# Tuning a nanobody against a response regulator from Nibrella saemangeumensis

Target, the response regulator (possibly a single domain of it): MSSIRNSLIYIVDDHHPDRQLLLYELEKQCTNCHIIGFVSGSSLFSILQDTSRHRLPNLILLSLHMQGVDGPAILDFIKTNPVFRRIPVIIMAHRASPEEVMLSYDKGSTAFMNKPQSAAQAETMVAVINHYWLDVAELPMGYK

Starting nanobody: EVQLVESGGGLVQAGGSLRLSCVASGITVSTNILAWYRQPPGNERDWVATIYKERINYADSVKGRFTVSRDNAKNTLYLQMNSLEPEDTATYYCWDEMNNIWGQGTLVTVSS

Predicted structure:
């Protein structure tokens, strides 16, 4: 039964319109999801490292290009930490060079997706995420 | 117990250079996410640069003029500032992003 999924999803993106588009579409399509948006690496690290929190996200959607700490740095931090490394991370970008895509997978990204450029593209992409990552796939327990 | 101590600020004429230092304790500069920020008088803190392992990113306003480096043996982060302009006048802060720890800052004044 897939109804037991109370998924916790993090969206990490400093670009407000991109972050809100995904948040809206995920909330619309996934009734058993709790979604938290982060505007920066520092806000994400603060939550992940909070020793009073035991819940980890089941999935992270991470923008490749961000000011300050960028997507590749955040990905490396997550994947080199023995507690956080099990969290699936999907990297997202409007445009990425082949080298950037290769680096993301080398650093342990679970997938690499283009950011949607329209509501219709967002709907399709979230349907894929919801069906595969949040229903079909067996994800690690979201606990420390 | 994490501490960051900046130094090297001072008064310099436009076109000049300064090197700022940030000595860290309680963390390892080679593996931590560290940044330089600056706060111009009467303004908010602005991002300057971030270093994590081999990755260094700069704000557009300083790219080509400022260089971040570190000395792992001294556990120290550096900011080399060249071609300084009056608009670079600010208190410069070192920041440990992973622990959310700021240094006390070092004042840089660039006179015209």
């Amino acid at each position: 039964m897939s109804s037991i999924r109370n998924s916790l999803i993090y969206i990490v993106d400093d670009h407000h319109p991109d972050r809100q588009l995904l948040l809206y579409e995920l909330e619309k399509q996934c009734t058993n999801c709790h979604i938290i948006g982060f505007v920066s690496g520092s806000s994400l690290f603060s939550i992940l490292q909070d020793t009073s929190r035991h819940r980890l996200p089941n999935l992270i959607l991470l923008s490749l290009h961000m000011q300050g700490v960028d997507g590749p740095a955040i990905l490396d931090f997550i994947k080199t930490n023995p507690v956080f490394r099990r969290i699936p991370v999907i990297i997202m970008a409007h445009r990425a060079s082949p080298e950037e895509v290769m680096l993301s997978y080398d650093k342990g990204s679970t997938a690499f997706m283009n950011k949607p450029q329209s509501a219709a593209q967002a709907e399709t992409m979230v349907a894929v995420i919801n069906h595969y990552w949040l229903d079909v796939a067996e994800l690690p327990m979201g606990y420390k | 117990e994490v501490q960051l101590v900046e130094s090297g600020g001072g008064l310099v004429q436009a076109g000049g250079s300064l090197r700022l230092s940030c000595v860290a304790s309680g963390i390892t500069v080679s593996t931590n996410i560290l940044a330089w920020y600056r706060q111009p008088p009467g303004n908010e803190r602005d991002w300057v640069a971030t270093i994590y392992k081999e990755r260094i990113n700069y704000a557009d306003s300083v790219k080509g003029r400022f260089t971040v480096s570190r000395d792992n043996a001294k556990n120290t982060l550096y900011l080399q500032m060249n071609s300084l302009e009056p608009e670079d006048t600010a208190t410069y802060y070192c920041w440990d992003e992973m622990n959310n720890i700021w240094g006390q800052g070092t004042l840089v004044t660039v006179s015209s």

The site combined a target loop, M66 to D70, with the neighbouring helices. Target F45, V69, A73 and F77 offered hydrophobic surface, while D70, D76 and K107 supplied charge. The nanobody's CDR2 met the charged part, and CDR1 and CDR3 lay against the area around target F45.

All structures and binding outcomes here came from computation, not measurement. Numbering is sequential along each chain and follows no antibody scheme. "The template" means the best design at that point.

## 1. T50Y + N99S

Computed for T50Y + N99S: much tighter binding than the starting design. In CDR2, T50 had rested against target G68 and V69. Tyrosine kept both, reached target D70 and A73, and hydrogen-bonded to D70. CDR3 position 99 had no steady contact before or after.

Elsewhere, binder Y52 picked up target F77 and binder E97 engaged target G41, while framework W47 lost target Q67. Broader coverage may have helped, but neither change could be credited alone. The pair became the template.

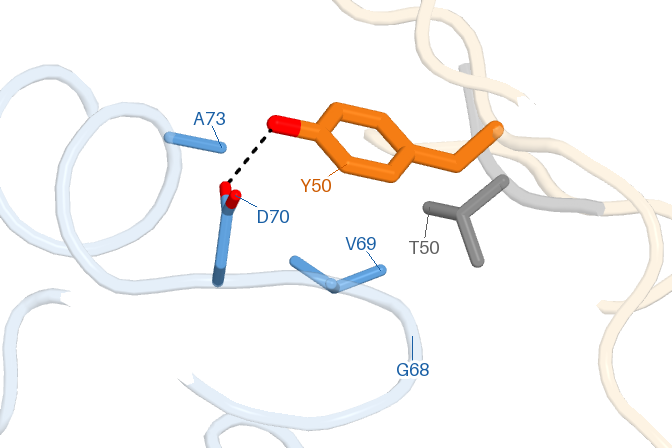
T50Y beside target G68, V69, D70 and A73, with the old side chain in gray, the new one in orange and target residues in blue. Here and below, any dashes link polar atoms that lie close in one sampled model; some don't hold up in repeat predictions, and the text doesn't count them.

## 2. K53R

Once K53R was made, the predicted grip was far looser than the template's. This CDR2 lysine had formed a salt bridge with target D76. Arginine preserved the bridge and also leaned on target T80, so the contacts did not explain the drop. Conserving charge was not enough, and K53 stayed.

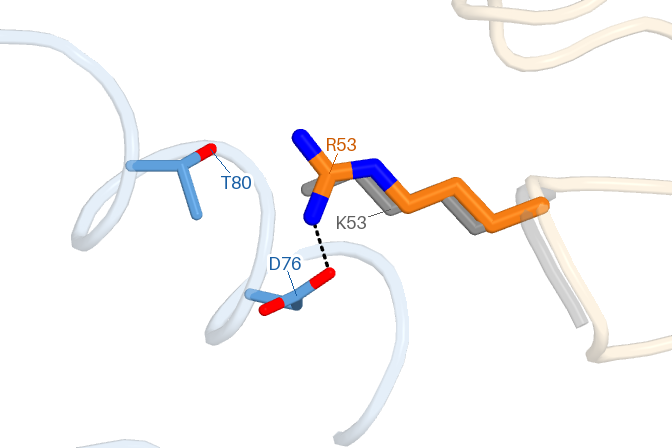
K53R with target D76 and T80.

## 3. K53Y + M98L

With K53Y + M98L, modelled binding deteriorated sharply. No reliable pose emerged, leaving only the old contacts to reason from. Tyrosine removed the CDR2 charge that had paired with target D76, and leucine put a branched side chain where flexible M98 in CDR3 had met target F45 and F77. Either could have been responsible, and neither was kept.

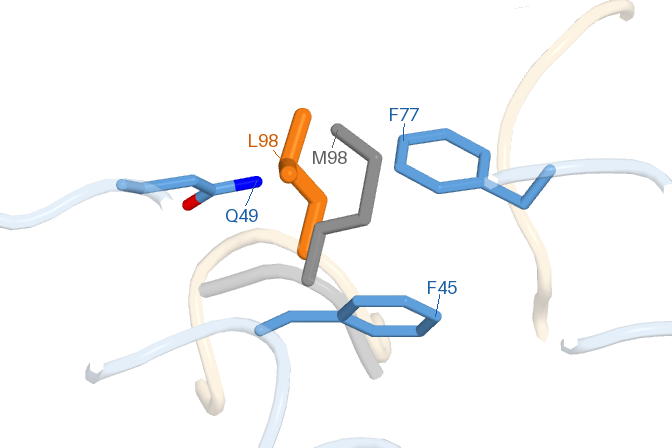
M98L laid onto the template's pose, near target F45, Q49 and F77.

## 4. I33M + M98W

The computation for I33M + M98W gave much weaker binding. In the template, I33 of CDR1 touched target V69 and F77, and binder M98 touched target F45 and F77. Both replacements were hydrophobic, yet the candidate could not be placed with confidence and was dropped. Their added length or bulk may have fitted poorly around target F77.

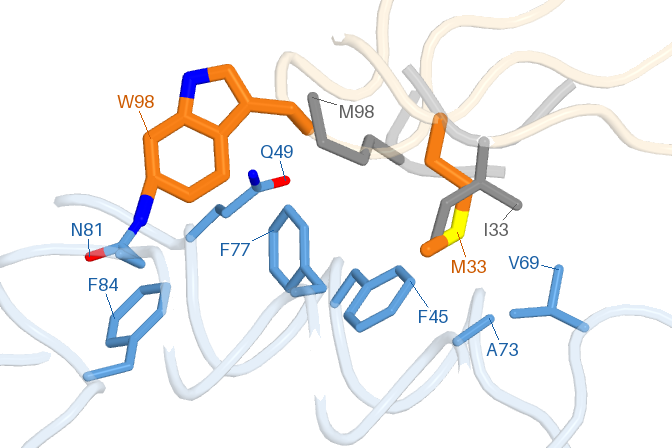
I33M + M98W among target F45, Q49, V69, F77 and F84.

## 5. Y50K + N57S

After Y50K + N57S, the nanobody was expected to hold the target far more loosely. Both original CDR2 residues had hydrogen-bonded to target D70. Binder K50 made a salt bridge to it and a hydrogen bond to target Q67, while the shorter S57 merely touched target G68.

The pose shifted, taking binder I33 off target V69 and F77 and binder Y52 off F77, and bringing binder E97 near the like-charged target D70. Those costs plausibly outweighed the new salt bridge. The template stood.

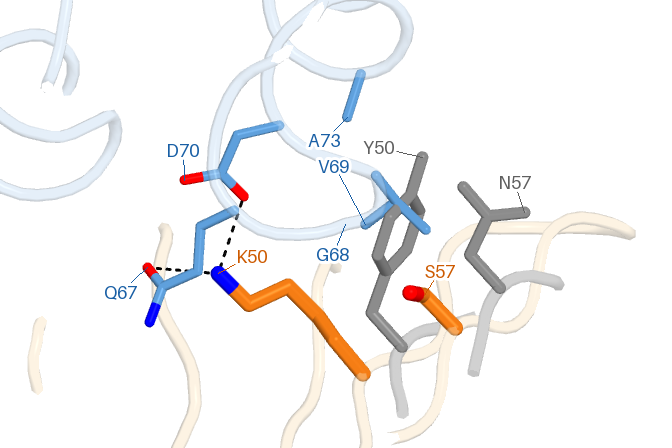
Y50K + N57S with target Q67, G68, V69, D70 and A73.

## 6. R55Y

R55Y improved predicted binding over the template. The CDR2 arginine had formed a salt bridge with target D70 and lain against P72. Tyrosine gave up the bridge, covered target P72, A73 and D76, and hydrogen-bonded to D76. A ring with a polar tip apparently suited this helical surface better.

Among other adjustments, binder W47 regained target Q67, binder E97 gained a hydrogen bond to target S42, and binder I33 lost target F77. R55Y was carried forward.

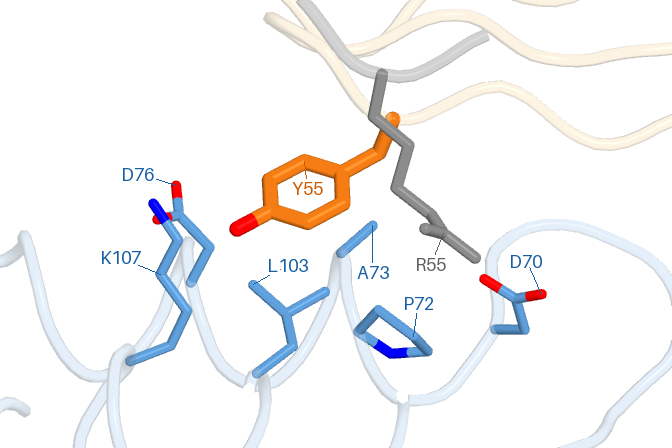
R55Y with target D70, P72, A73 and D76.

## 7. Y52E

Computed for Y52E: much weaker binding, with no dependable pose. Y52 in CDR2 had spanned target A73, D76 and F77, hydrogen-bonding to D76. Glutamate removed the ring and would have put a negative charge beside that aspartate, so lost packing and repulsion were both likely causes. Y52 was retained.

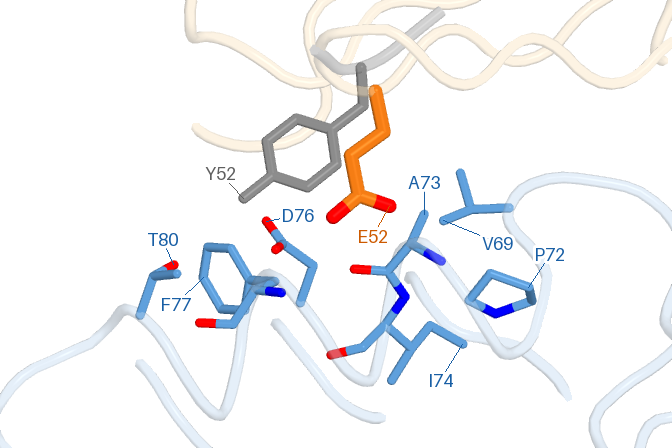
Y52E laid onto the template's pose, near target A73, D76 and F77.

## 8. E54K + Y55G

Once E54K + Y55G was in place, the modelled grip loosened greatly, and the pose was uncertain. Binder E54 had paired with target K107, so lysine would have turned attraction into repulsion. Glycine removed the side chain covering target P72, A73 and D76, and probably made CDR2 floppier. The effects could not be separated, and both changes were discarded.

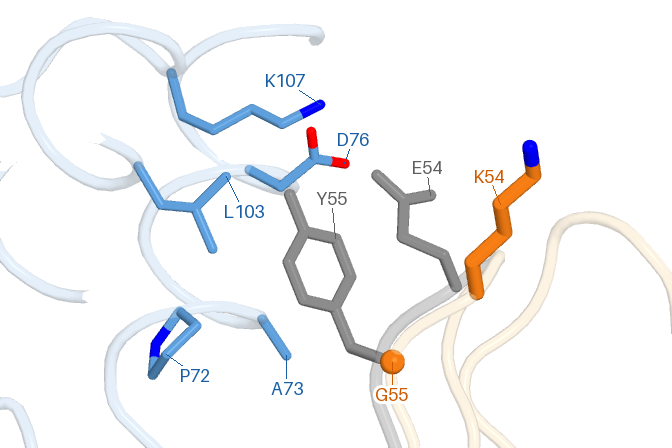
E54K + Y55G laid onto the template's pose, with target P72, A73, D76 and K107.

## 9. I33W + Y55E

With I33W + Y55E, predicted binding fell far below the template's, and no trustworthy pose was found. Tryptophan may have been too large for the spot where CDR1's I33 met target F45 and V69. In CDR2, glutamate replaced a hydrogen-bond partner of target D76 with a like charge. Either might have sufficed, and the template was unchanged.

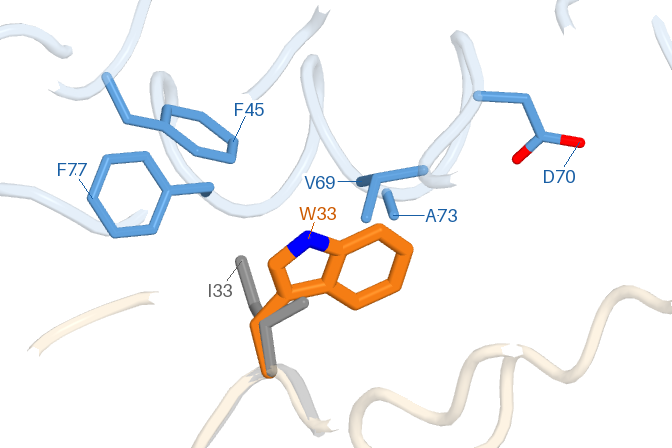
I33W laid onto the template's pose, near target F45, V69 and F77.

## 10. M98Y

M98Y was computed to bind more weakly. In this template, the CDR3 methionine contacted only target F77. Tyrosine added target F45, Q49 and F84, plus a backbone hydrogen bond to Q49.

Elsewhere, however, binder Y55 lost its hydrogen bond to target D76, and binder E97 its bond to target S42. Accommodating the ring here may have cost more than its packing returned. The candidate was not adopted.

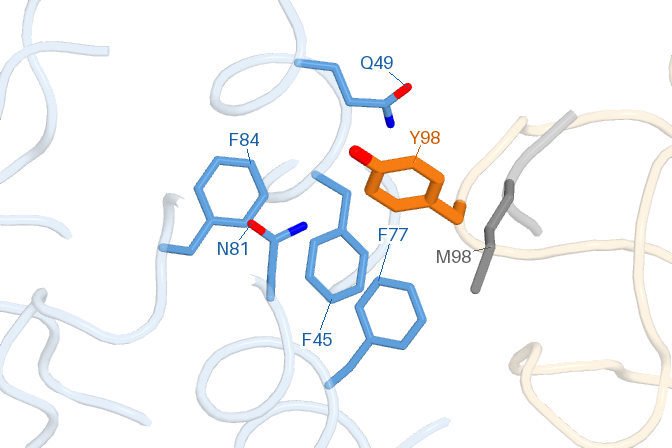
M98Y with target F45, Q49, F77 and F84.

## 11. Y50W + Y52W

After Y50W + Y52W, the expected grip was much looser, and the nanobody had no convincing placement. The CDR2 tyrosines had hydrogen-bonded to target D70 and D76, respectively. Tryptophans kept the aromatic character but lacked the hydroxyls, and may have crowded each other over target A73. Both tyrosines stayed.

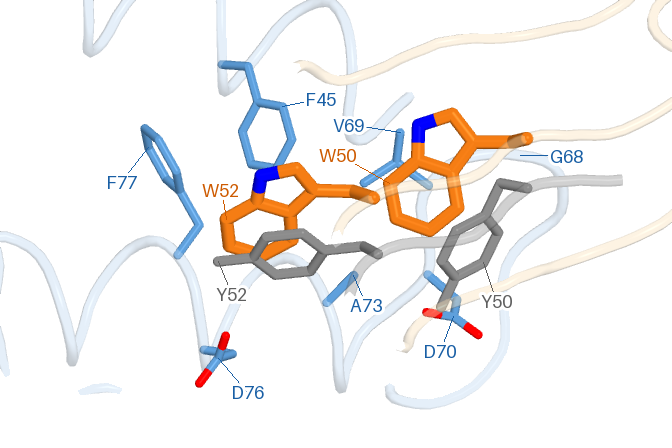
Y50W + Y52W with target V69, D70, A73, D76 and F77.

## 12. Y55N

Y55N made modelled binding deteriorate steeply and left the pose unresolved. Asparagine can hydrogen-bond, but it was probably too short to cover target P72, A73 and D76 as the CDR2 tyrosine had. The earlier arginine had also reached target P72, which suggested that reach mattered here. The template kept Y55.

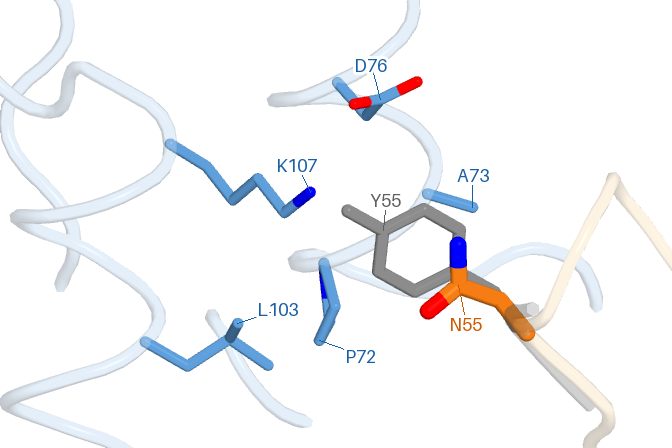
Y55N laid onto the template's pose, beside target P72, A73 and D76.

## 13. Y52M + Y55W

Computed for Y52M + Y55W: far weaker binding, again without a reliable pose. Both CDR2 tyrosines had sat on target A73 and hydrogen-bonded to target D76. The replacements offered hydrophobic surface but different shapes and no hydroxyl, perhaps a poor match for a patch built around a carboxylate. Neither was kept.

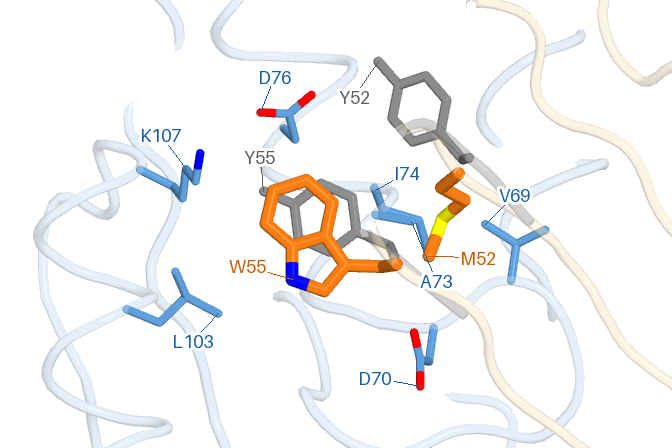
Y52M + Y55W laid onto the template's pose, with target V69, D70, A73 and D76.

## 14. Y50F + A59L

Once Y50F + A59L was made, the nanobody was predicted to grip more loosely. Phenylalanine preserved the packing on target G68, V69, D70 and A73 but lost the hydrogen bond to D70. Position 59, also in CDR2, only grazed target Q67 as either residue. The missing hydroxyl was the likelier cause, though A59L could not be excluded. The template stood.

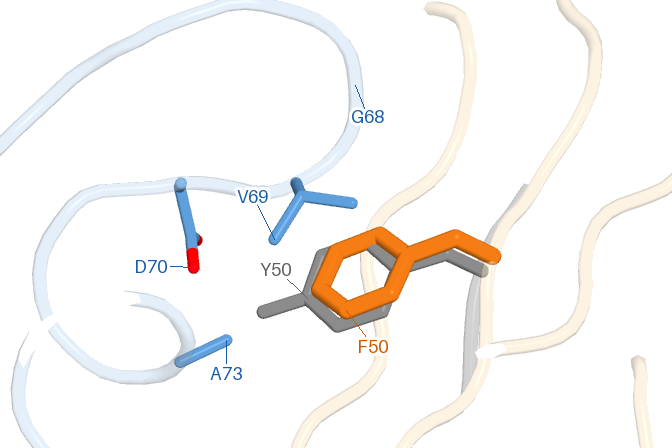
Y50F with target G68, V69, D70 and A73.

## 15. E97L

With E97L, predicted binding held about steady. The CDR3 glutamate had hydrogen-bonded to target S42 and touched F45. Leucine lost the bond but nestled against target G41, S42, F45 and V69, while binder I33 moved from target F45 to F77. Extra packing seemed to offset the lost polar contact, and E97 remained in the template.

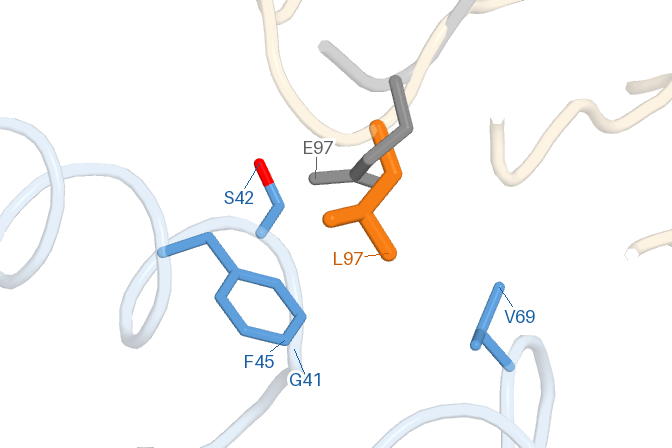
E97L with target G41, S42, F45 and V69.

## 16. W95H + M98Y

The computation for W95H + M98Y gave tighter binding. In CDR3, W95 had only brushed target S42, and histidine made no steady contact. Binder Y98 extended the methionine's contact with target F77 to F45, Q49 and F84.

Since M98Y alone had hurt on the same template, W95H made the difference when Y98 was present. The smaller residue perhaps let CDR3 settle: unlike in candidate 10, binder E97 kept its hydrogen bond to target S42. W95H was not tested alone. The pair became the template.

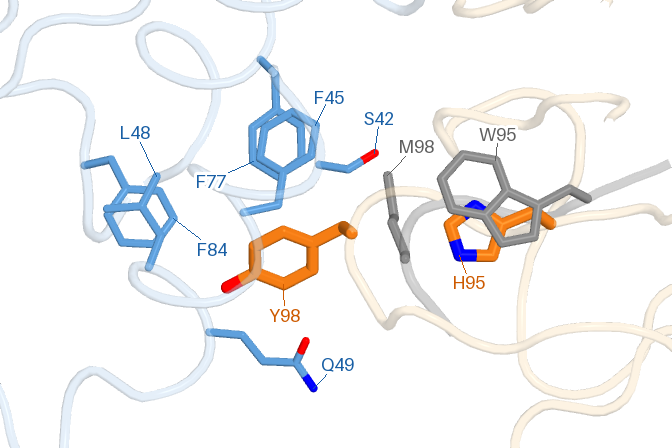
W95H + M98Y with target S42, F45, Q49, F77 and F84.

## 17. N32R + Y50T

After N32R + Y50T, the modelled grip was about as tight as the template's. CDR1 position 32 had no lasting contact either way. Threonine gave up target D70 and A73 but hydrogen-bonded to the backbone of target G68. Binder N57 switched from target D70 to the backbones of M66 and G68, and binder Y52 lost its hydrogen bond to target D76. The new backbone bonds may have compensated. Neither change was carried forward.

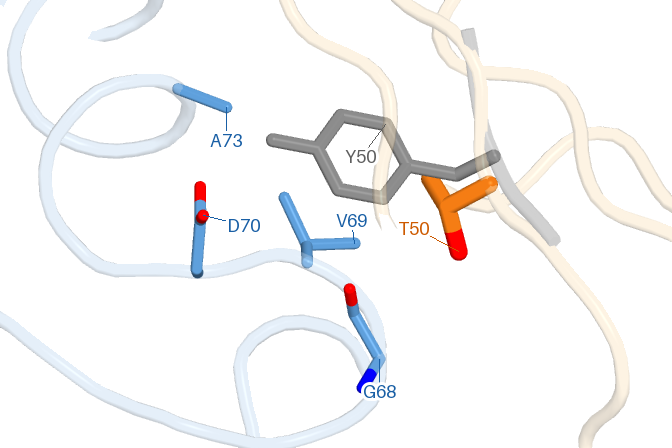
Y50T with target G68, V69, D70 and A73.

## 18. Y50T

With Y50T alone, predicted binding also stayed about level, and the template kept Y50. Binder T50 and N57 bonded to the target loop's backbone as in candidate 17, so that rearrangement did not need N32R.

This complicated candidate 1, since undoing T50Y now cost little. Either tyrosine mattered more in the earlier background, or N99S contributed in a way the contacts did not reveal.

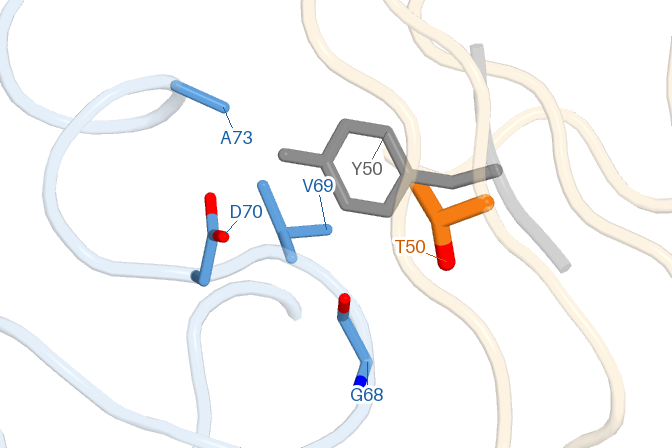
Y50T beside target G68, V69, D70 and A73.

## The best design and what the target favored

Candidate 16 was the best overall, carrying T50Y + R55Y + W95H + M98Y + N99S. It had a confidently modelled interface and was predicted to bind far better than the start.

Final sequence: EVQLVESGGGLVQAGGSLRLSCVASGITVSTNILAWYRQPPGNERDWVAYIYKEYINYADSVKGRFTVSRDNAKNTLYLQMNSLEPEDTATYYCHDEYSNIWGQGTLVTVSS

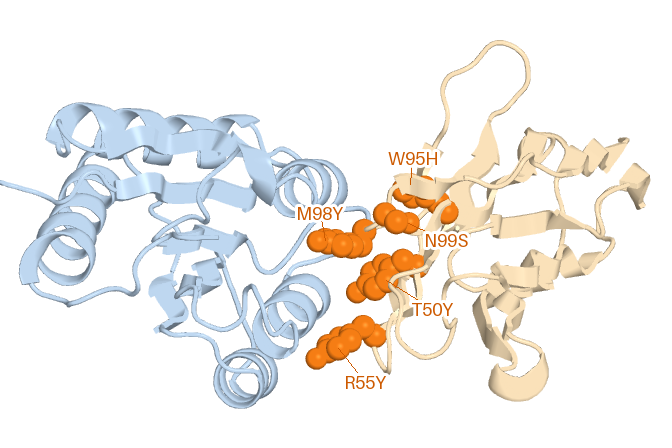
The whole final complex, with the target in pale blue, the binder in pale orange and side chains that differ from the start as orange spheres.

The predictions favored a CDR2 that combined packing with well-placed polar groups. Binder Y52 and Y55 covered the target helix around A73 and D76, while binder K53, E54 and N57 paired with target D76, K107 and D70, respectively. At binder position 50, tyrosine and threonine, both bearing a hydroxyl, served about equally in the final background.

Over the target's hydrophobic patch around F45 and F77, they favored binder I33 and Y98, the latter only alongside H95. Framework W47 rested on the target loop, and binder position 97 accepted glutamate or leucine.

The predictions argued against an acid at binder position 52, a short side chain at 55, and even arginine for lysine at 53. Reversing the charge at binder position 54, or placing tryptophan at 33, 50, 52, 55 or 98, also looked unfavorable, though those were seen only in paired changes. Extra contacts at one position were a poor guide unless the rest of the interface held.